Side-chain replacements in a minibinder against adenosylmethionine decarboxylase

Target, adenosylmethionine decarboxylase: MGQSAFGPHVMVDASKCVFDKLVDYDLVFDILDNLPAKLGMTKMTAPYVVKWLDKFGTVPGVSGFVMIAESHISIHTFPDQDYVFIDIFSCREFDTEKAIKYLVSSFGAKKVTTKVIKRGLDFDRNKCCSPLEARVAQKA

Starting minibinder: QNIEFTDEFIELLKVIAEFFQGGKILTIKSSKRDGNILTVRFEDGSKVIFDKDKDNTVSVEMANGNAVKMSLEQAIYEVEHR

Predicted structure:
């Protein structure tokens, strides 16, 4: 049993990014605020974003997340290396290519590595929650 | 909710700014309203920005270059439950 996965987890490692984008906490907030709707996801809360000088760094990096229905999106920038790490974990399928294009454009990244993993391979979506069933019921 | 930019609201933003700076006592240098955006600047060079147009978000920019941004509701929750 457990033939349907809980959902995809997309990991994006982007580098050779534009420095000014990586230090821009408002941009990171706006990405987290806008990306869920572009992917058909519902935010549970506004994003939470922190720009913080790490004790080993000389330039503050930006970290943020947004809660979406039983999942999340997170962003962590490392401006000293022109780098950003982004996670999108969702309880439903989404257009991963669209997400990656938006993120790459937003940070001006010239190098990107992505990985997509299906999580919860034995998780029983039929017993827990069904965002698709909830959406169908709302439309009825 | 229609938030008014009263002296009491400015004081709330000051409390929020102080909280995210470890309880540092701040002195208001100026405040400025630009439509639905209220900016309060402090003598130490930090500021707090409230934006009704972005779902009532609050940003605290610290003099050392650190910053936080979240909803007003979340900021108030953290101040009240520290």

All complexes described here were modeled, and all binding outcomes were predicted from those models rather than measured.

1. The first variant combined K54L, E61H and A67Y. In the starting binder, loop residue K54 formed a salt bridge with target D30, E61 on strand 4 hydrogen-bonded to target Y25, and A67 on strand 5 lay against Y25 while pairing with the backbone of target K51. The calculation strongly disfavored the variant. No reliable binding geometry emerged, so the lost salt bridge and crowding near Y25 were only possible causes.

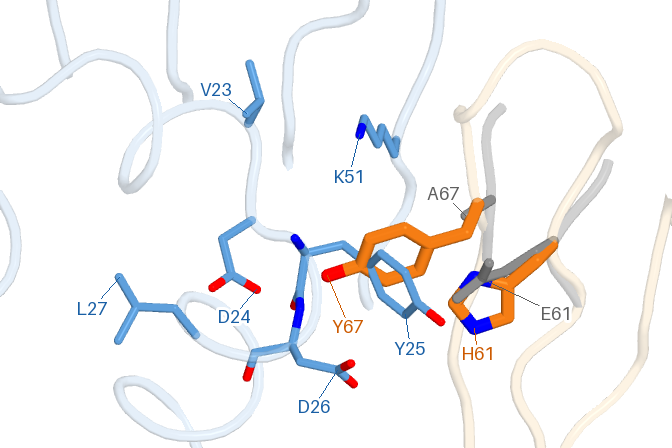
A67Y and E61H, overlaid on the earlier pose near target Y25, D26 and K51, with old side chains gray, new ones orange and target residues blue. These views use one predicted model apiece and draw its polar contacts as dashes; a bond that most other predictions lack is treated as absent in the text.

2. K54I and K69E replaced two binder lysines that formed salt bridges with target D30 and D26, respectively. K69, on strand 5, also rested against target Y25 and F29. This variant was expected to be a much weaker binder than the start, and its placement was uncertain. Removing positive charges and adding a carboxylate probably suited this acidic helix poorly.

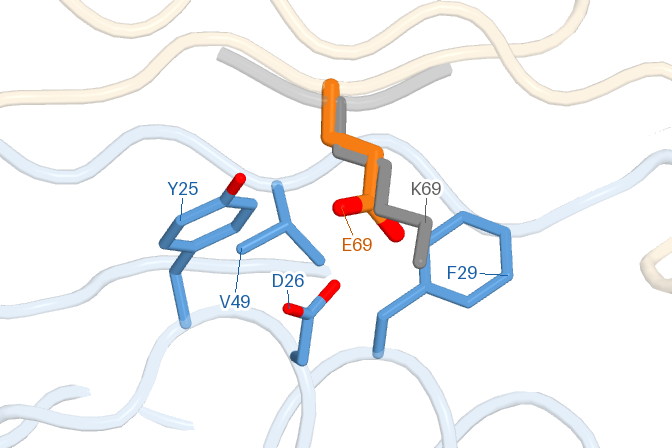
K69E, overlaid on the earlier pose near target Y25, D26 and F29.

3. E61K and K69R altered two neighbors of target Y25, while E78I replaced a helix 2 glutamate hydrogen-bonded to target Y48. The combination badly underperformed the start in silico. Arginine preserved the charge at 69, but without a trustworthy complex, the effect of its different shape could not be separated from the loss of the glutamates.

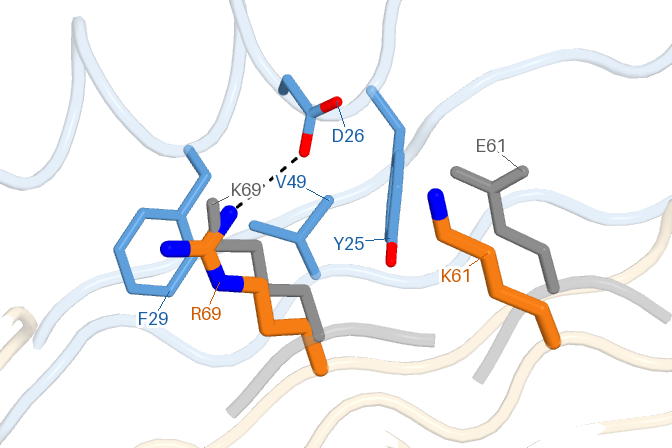
K69R and E61K with target Y25, D26 and F29.

4. E61D shortened the side chain that reached target Y25, and K69A truncated the lysine paired with target D26. The result was heavily disfavored by the calculation, with no dependable pose. Alanine offers neither the charge nor the long aliphatic stem of lysine, and either loss may have mattered.

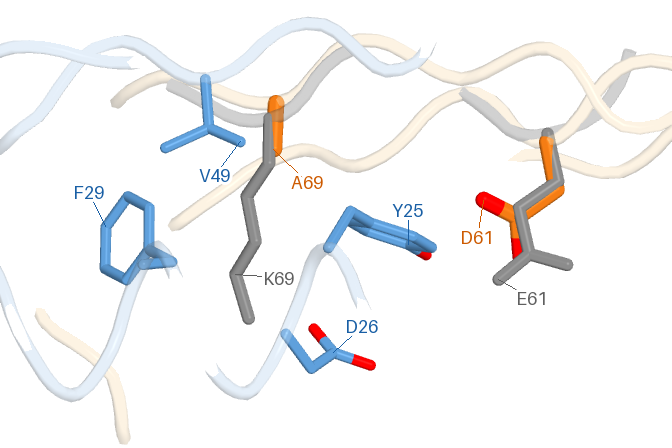
K69A and E61D, overlaid on the earlier pose near target Y25, D26 and F29.

5. N66F replaced a loop asparagine that touched target W52 and hydrogen-bonded to the backbone of target L53, while A67S added a hydroxyl beside target Y25. A much weaker binder was expected. The model could not place it with confidence, leaving the cause unresolved.

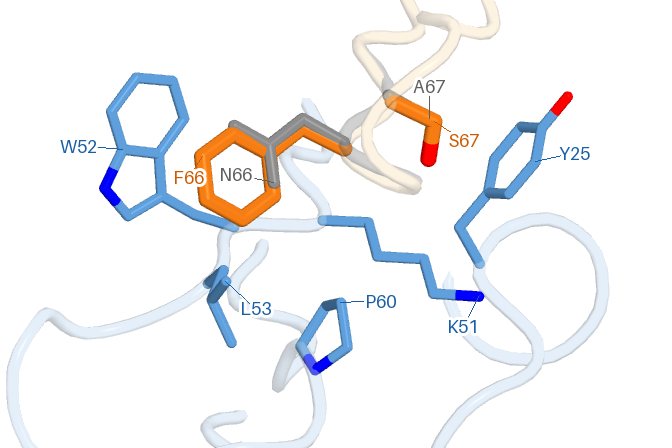
N66F and A67S, overlaid on the earlier pose near target Y25, W52 and L53.

6. E61R reversed the charge beside target Y25. It came with two strand 5 replacements, V68T at a contact with target V50 and S71K at a serine that grazed target A46 and P47. The variant underperformed severely in silico, and its contacts were too uncertain to show why.

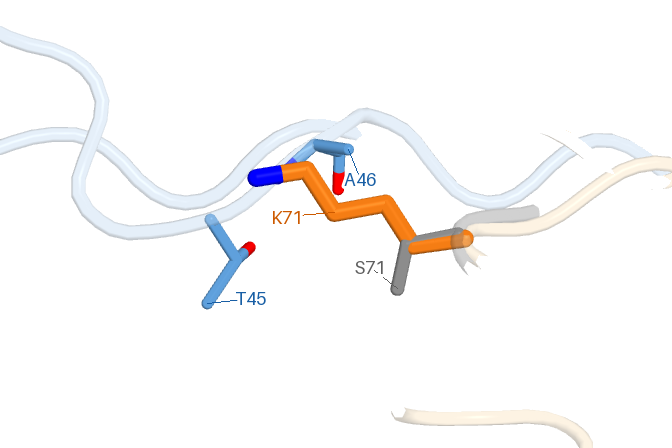
S71K, overlaid on the earlier pose near target T45 and A46.

7. T57I, N66R and M70W enlarged binder residues that lay against target F29, W52 and Y48, respectively. The calculation disfavored them by a wide margin and gave no credible pose. The added bulk may have been hard to accommodate. The starting design remained the current lead.

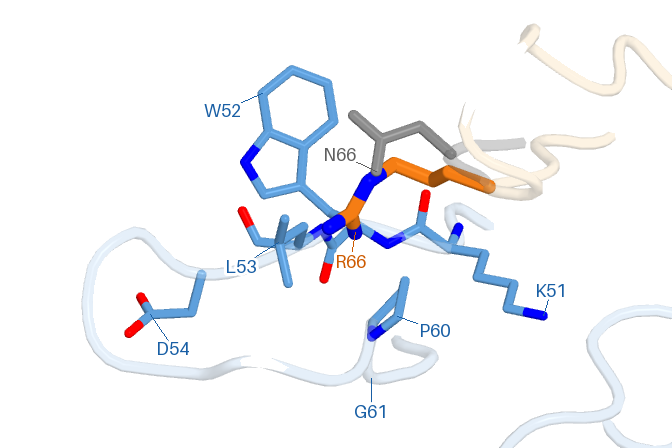
N66R, overlaid on the earlier pose near target W52, L53 and D54.

8. D55S removed a loop carboxylate that sat close to the like-charged target D33, and T57S trimmed a methyl group from the strand 4 residue touching target F29. The variant was expected to be a stronger binder and became the current lead. S55 hydrogen-bonded to D33, while S57 kept the F29 contact. Exchanging repulsion for a hydrogen bond was a plausible explanation, although neither replacement was tested alone.

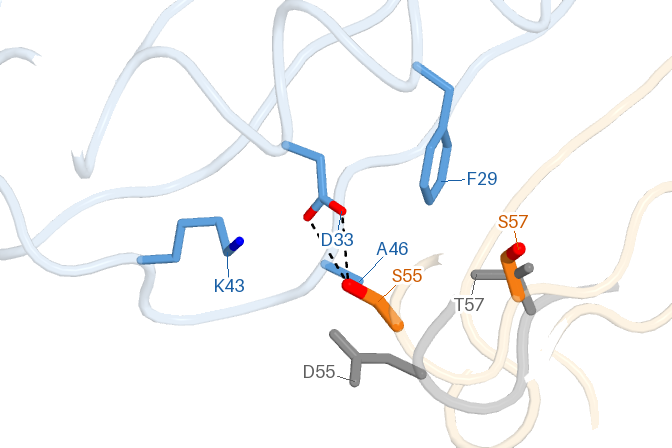
D55S and T57S with target F29 and D33.

9. S55H replaced the serine bonded to target D33, and S57T restored threonine against target F29. This pair underperformed the current lead in silico. H55 only brushed D33, whereas T57 still met F29. The lost hydrogen bond or the returning methyl group could have been responsible.

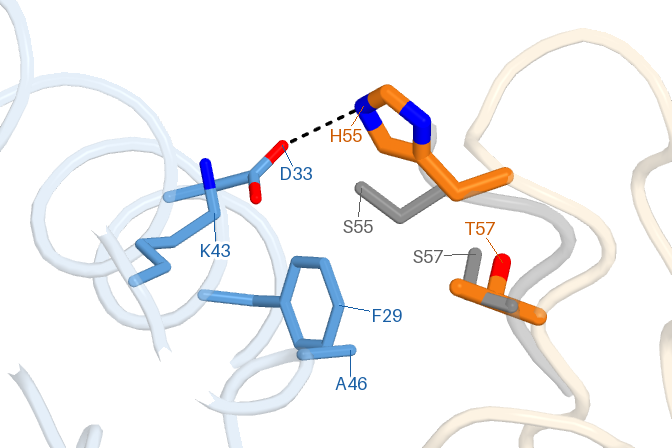
S55H and S57T with target F29 and D33.

10. N66Y changed the asparagine beside target W52, while M70V and E78I changed two residues resting on target Y48. The variant was strongly disfavored by the calculation. Y66 retained its predecessor's contacts and added packing against target L53, and V70 still met Y48. However, I78 lost the hydrogen bond and scarcely reached that ring, and binder Q74 shifted from Y48 to target A46. A looser hold on Y48 probably outweighed any gain in the loop.

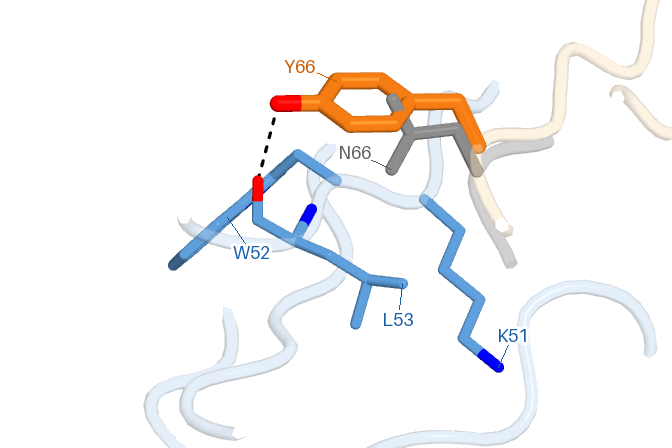
N66Y with target K51, W52 and L53.

11. F20N, E61K and N64D were made together. F20 on helix 1 had grazed target Y48, E61 had hydrogen-bonded to target Y25, and loop residue N64 had no persistent partner. The variant was expected to be a far weaker binder. N20 made no lasting contact, and K61 and D64 only skimmed target Y25 and L53, respectively. Binder S59 traded packing for a hydrogen bond to Y25, and binder E78 lost its packing against Y48. Poorer coverage of both tyrosines was a likely cause.

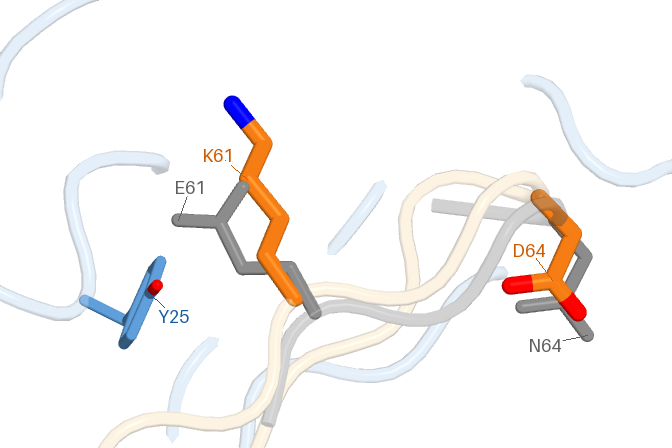
E61K and N64D with target Y25.

12. G65M added a side chain to a loop glycine that lightly touched target K51, and K69V replaced the lysine paired with target D26. In silico, the variant greatly underperformed the current lead. M65 reached target P60. V69 kept the packing against target Y25 and F29 and the backbone bond to target V49, but lost the salt bridge. This suggested that the charge mattered, though a penalty from methionine could not be excluded.

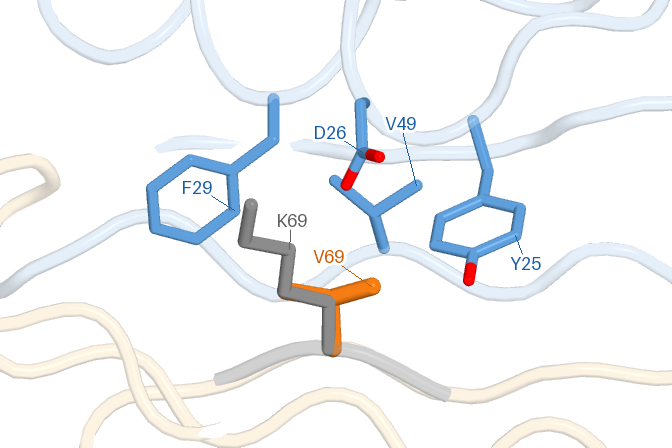
K69V with target Y25, D26, F29 and V49.

13. S55L, N66S and S71G changed, in turn, the hydrogen-bond partners of target D33 and L53 and the serine near target A46 and P47. The calculation showed no clear preference, and the current lead was kept. L55 lay against D33 and A46, S66 lost the hydrogen bond and the contact with target W52, and G71 remained peripheral. Binder N64 settled against L53, while binder E61 approached the like-charged target D26. Gains and losses may have canceled.

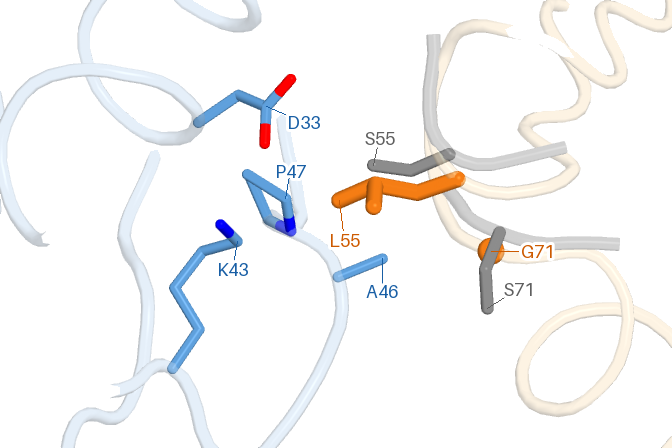
S55L and S71G with target D33, A46 and P47.

14. S55H and S57T, at the serines facing target D33 and F29, were combined with V79A, at a helix 2 position with no lasting target contact. A weaker binder was expected. This time H55 hydrogen-bonded to D33, T57 touched F29 and A79 remained uninvolved, so the contacts did not explain the decline. Together with variant 9, this suggested that the serine pair offered more than a hydrogen bond, perhaps a better fit.

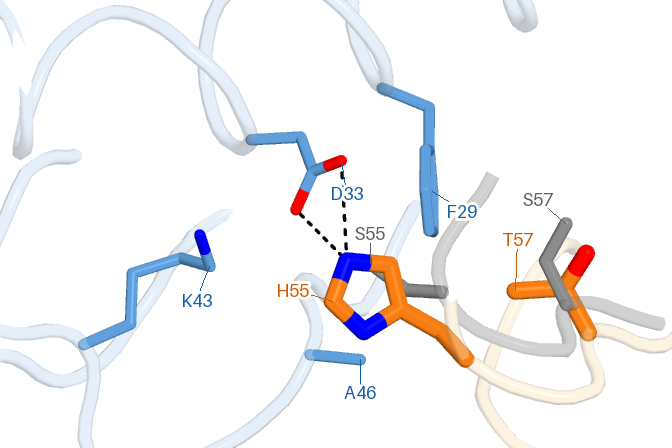
S55H and S57T with target F29, D33 and K43.

15. S59N on strand 4, N66Y in the loop and V68A on strand 5 altered contacts with target Y25, W52 and V50, respectively. The calculation sharply disfavored the variant. No reliable complex was obtained, and the loss could not be assigned to any one replacement.

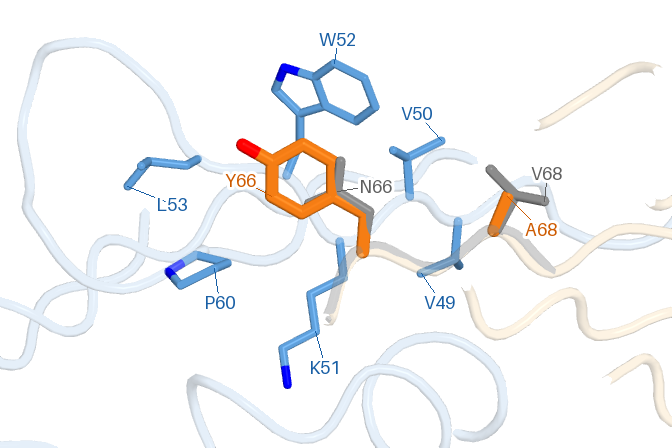
N66Y and V68A with target V50, W52 and L53.

16. S59A removed a hydroxyl beside target Y25. It came with N64D and G65V in the loop, where N64 had no steady partner and G65 barely reached target K51. The variant outperformed the current lead in silico and took its place. A59 stayed against Y25, D64 made no lasting contact, and V65 nestled against target L53 and P60. Added nonpolar packing was a likely benefit, although the three contributions were not separated.

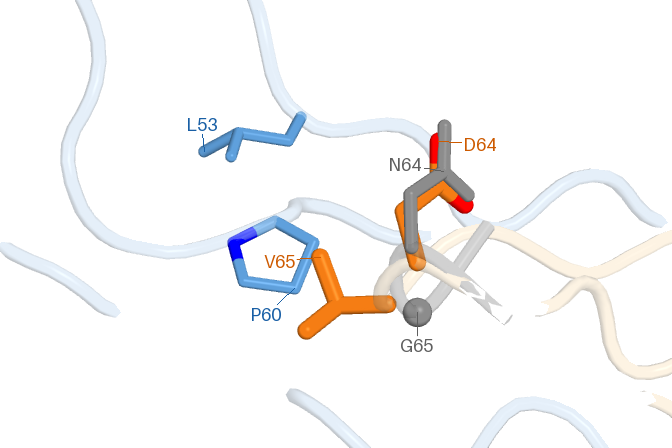
G65V and N64D with target L53 and P60.

Variant 16 was the best design overall, carrying D55S, T57S, S59A, N64D and G65V. It was expected to be a much stronger binder than the start, and its interface was modeled with confidence.

Final minibinder: QNIEFTDEFIELLKVIAEFFQGGKILTIKSSKRDGNILTVRFEDGSKVIFDKDKSNSVAVEMADVNAVKMSLEQAIYEVEHR

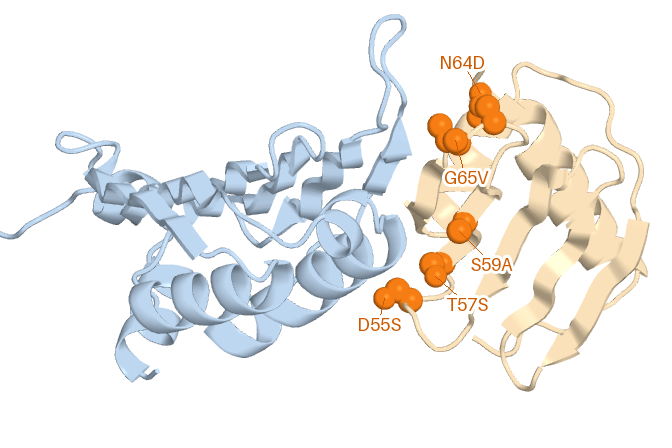
The whole final complex, with the target pale blue, the binder pale orange and side chains that differ from the start as orange spheres.

For this target, the predictions favored a binder strand that paired, through the backbones of A67 and K69, with target K51 and V49. Lysine suited position 69, where it covered target Y25 and F29 and formed a salt bridge with target D26, while binder K54 paired with target D30. Both target tyrosines were held by packing plus a glutamate hydrogen bond: Y25 by binder A59, E61 and A67, and Y48 by binder V68, M70, Q74 and E78. Binder N66 supplied a polar partner for the target L53 backbone and rested against target W52.

The favored changes were modest: serines at binder 55 and 57, facing target D33 and F29, and compact nonpolar residues at 59 and 65, facing target Y25 and the L53 and P60 patch. The predictions argued against adding negative charge beside the target's aspartates, replacing K69 or either tyrosine-binding glutamate, and adding bulk at binder 67 or 70. Because every variant carried several replacements, these preferences remained inferences from combinations.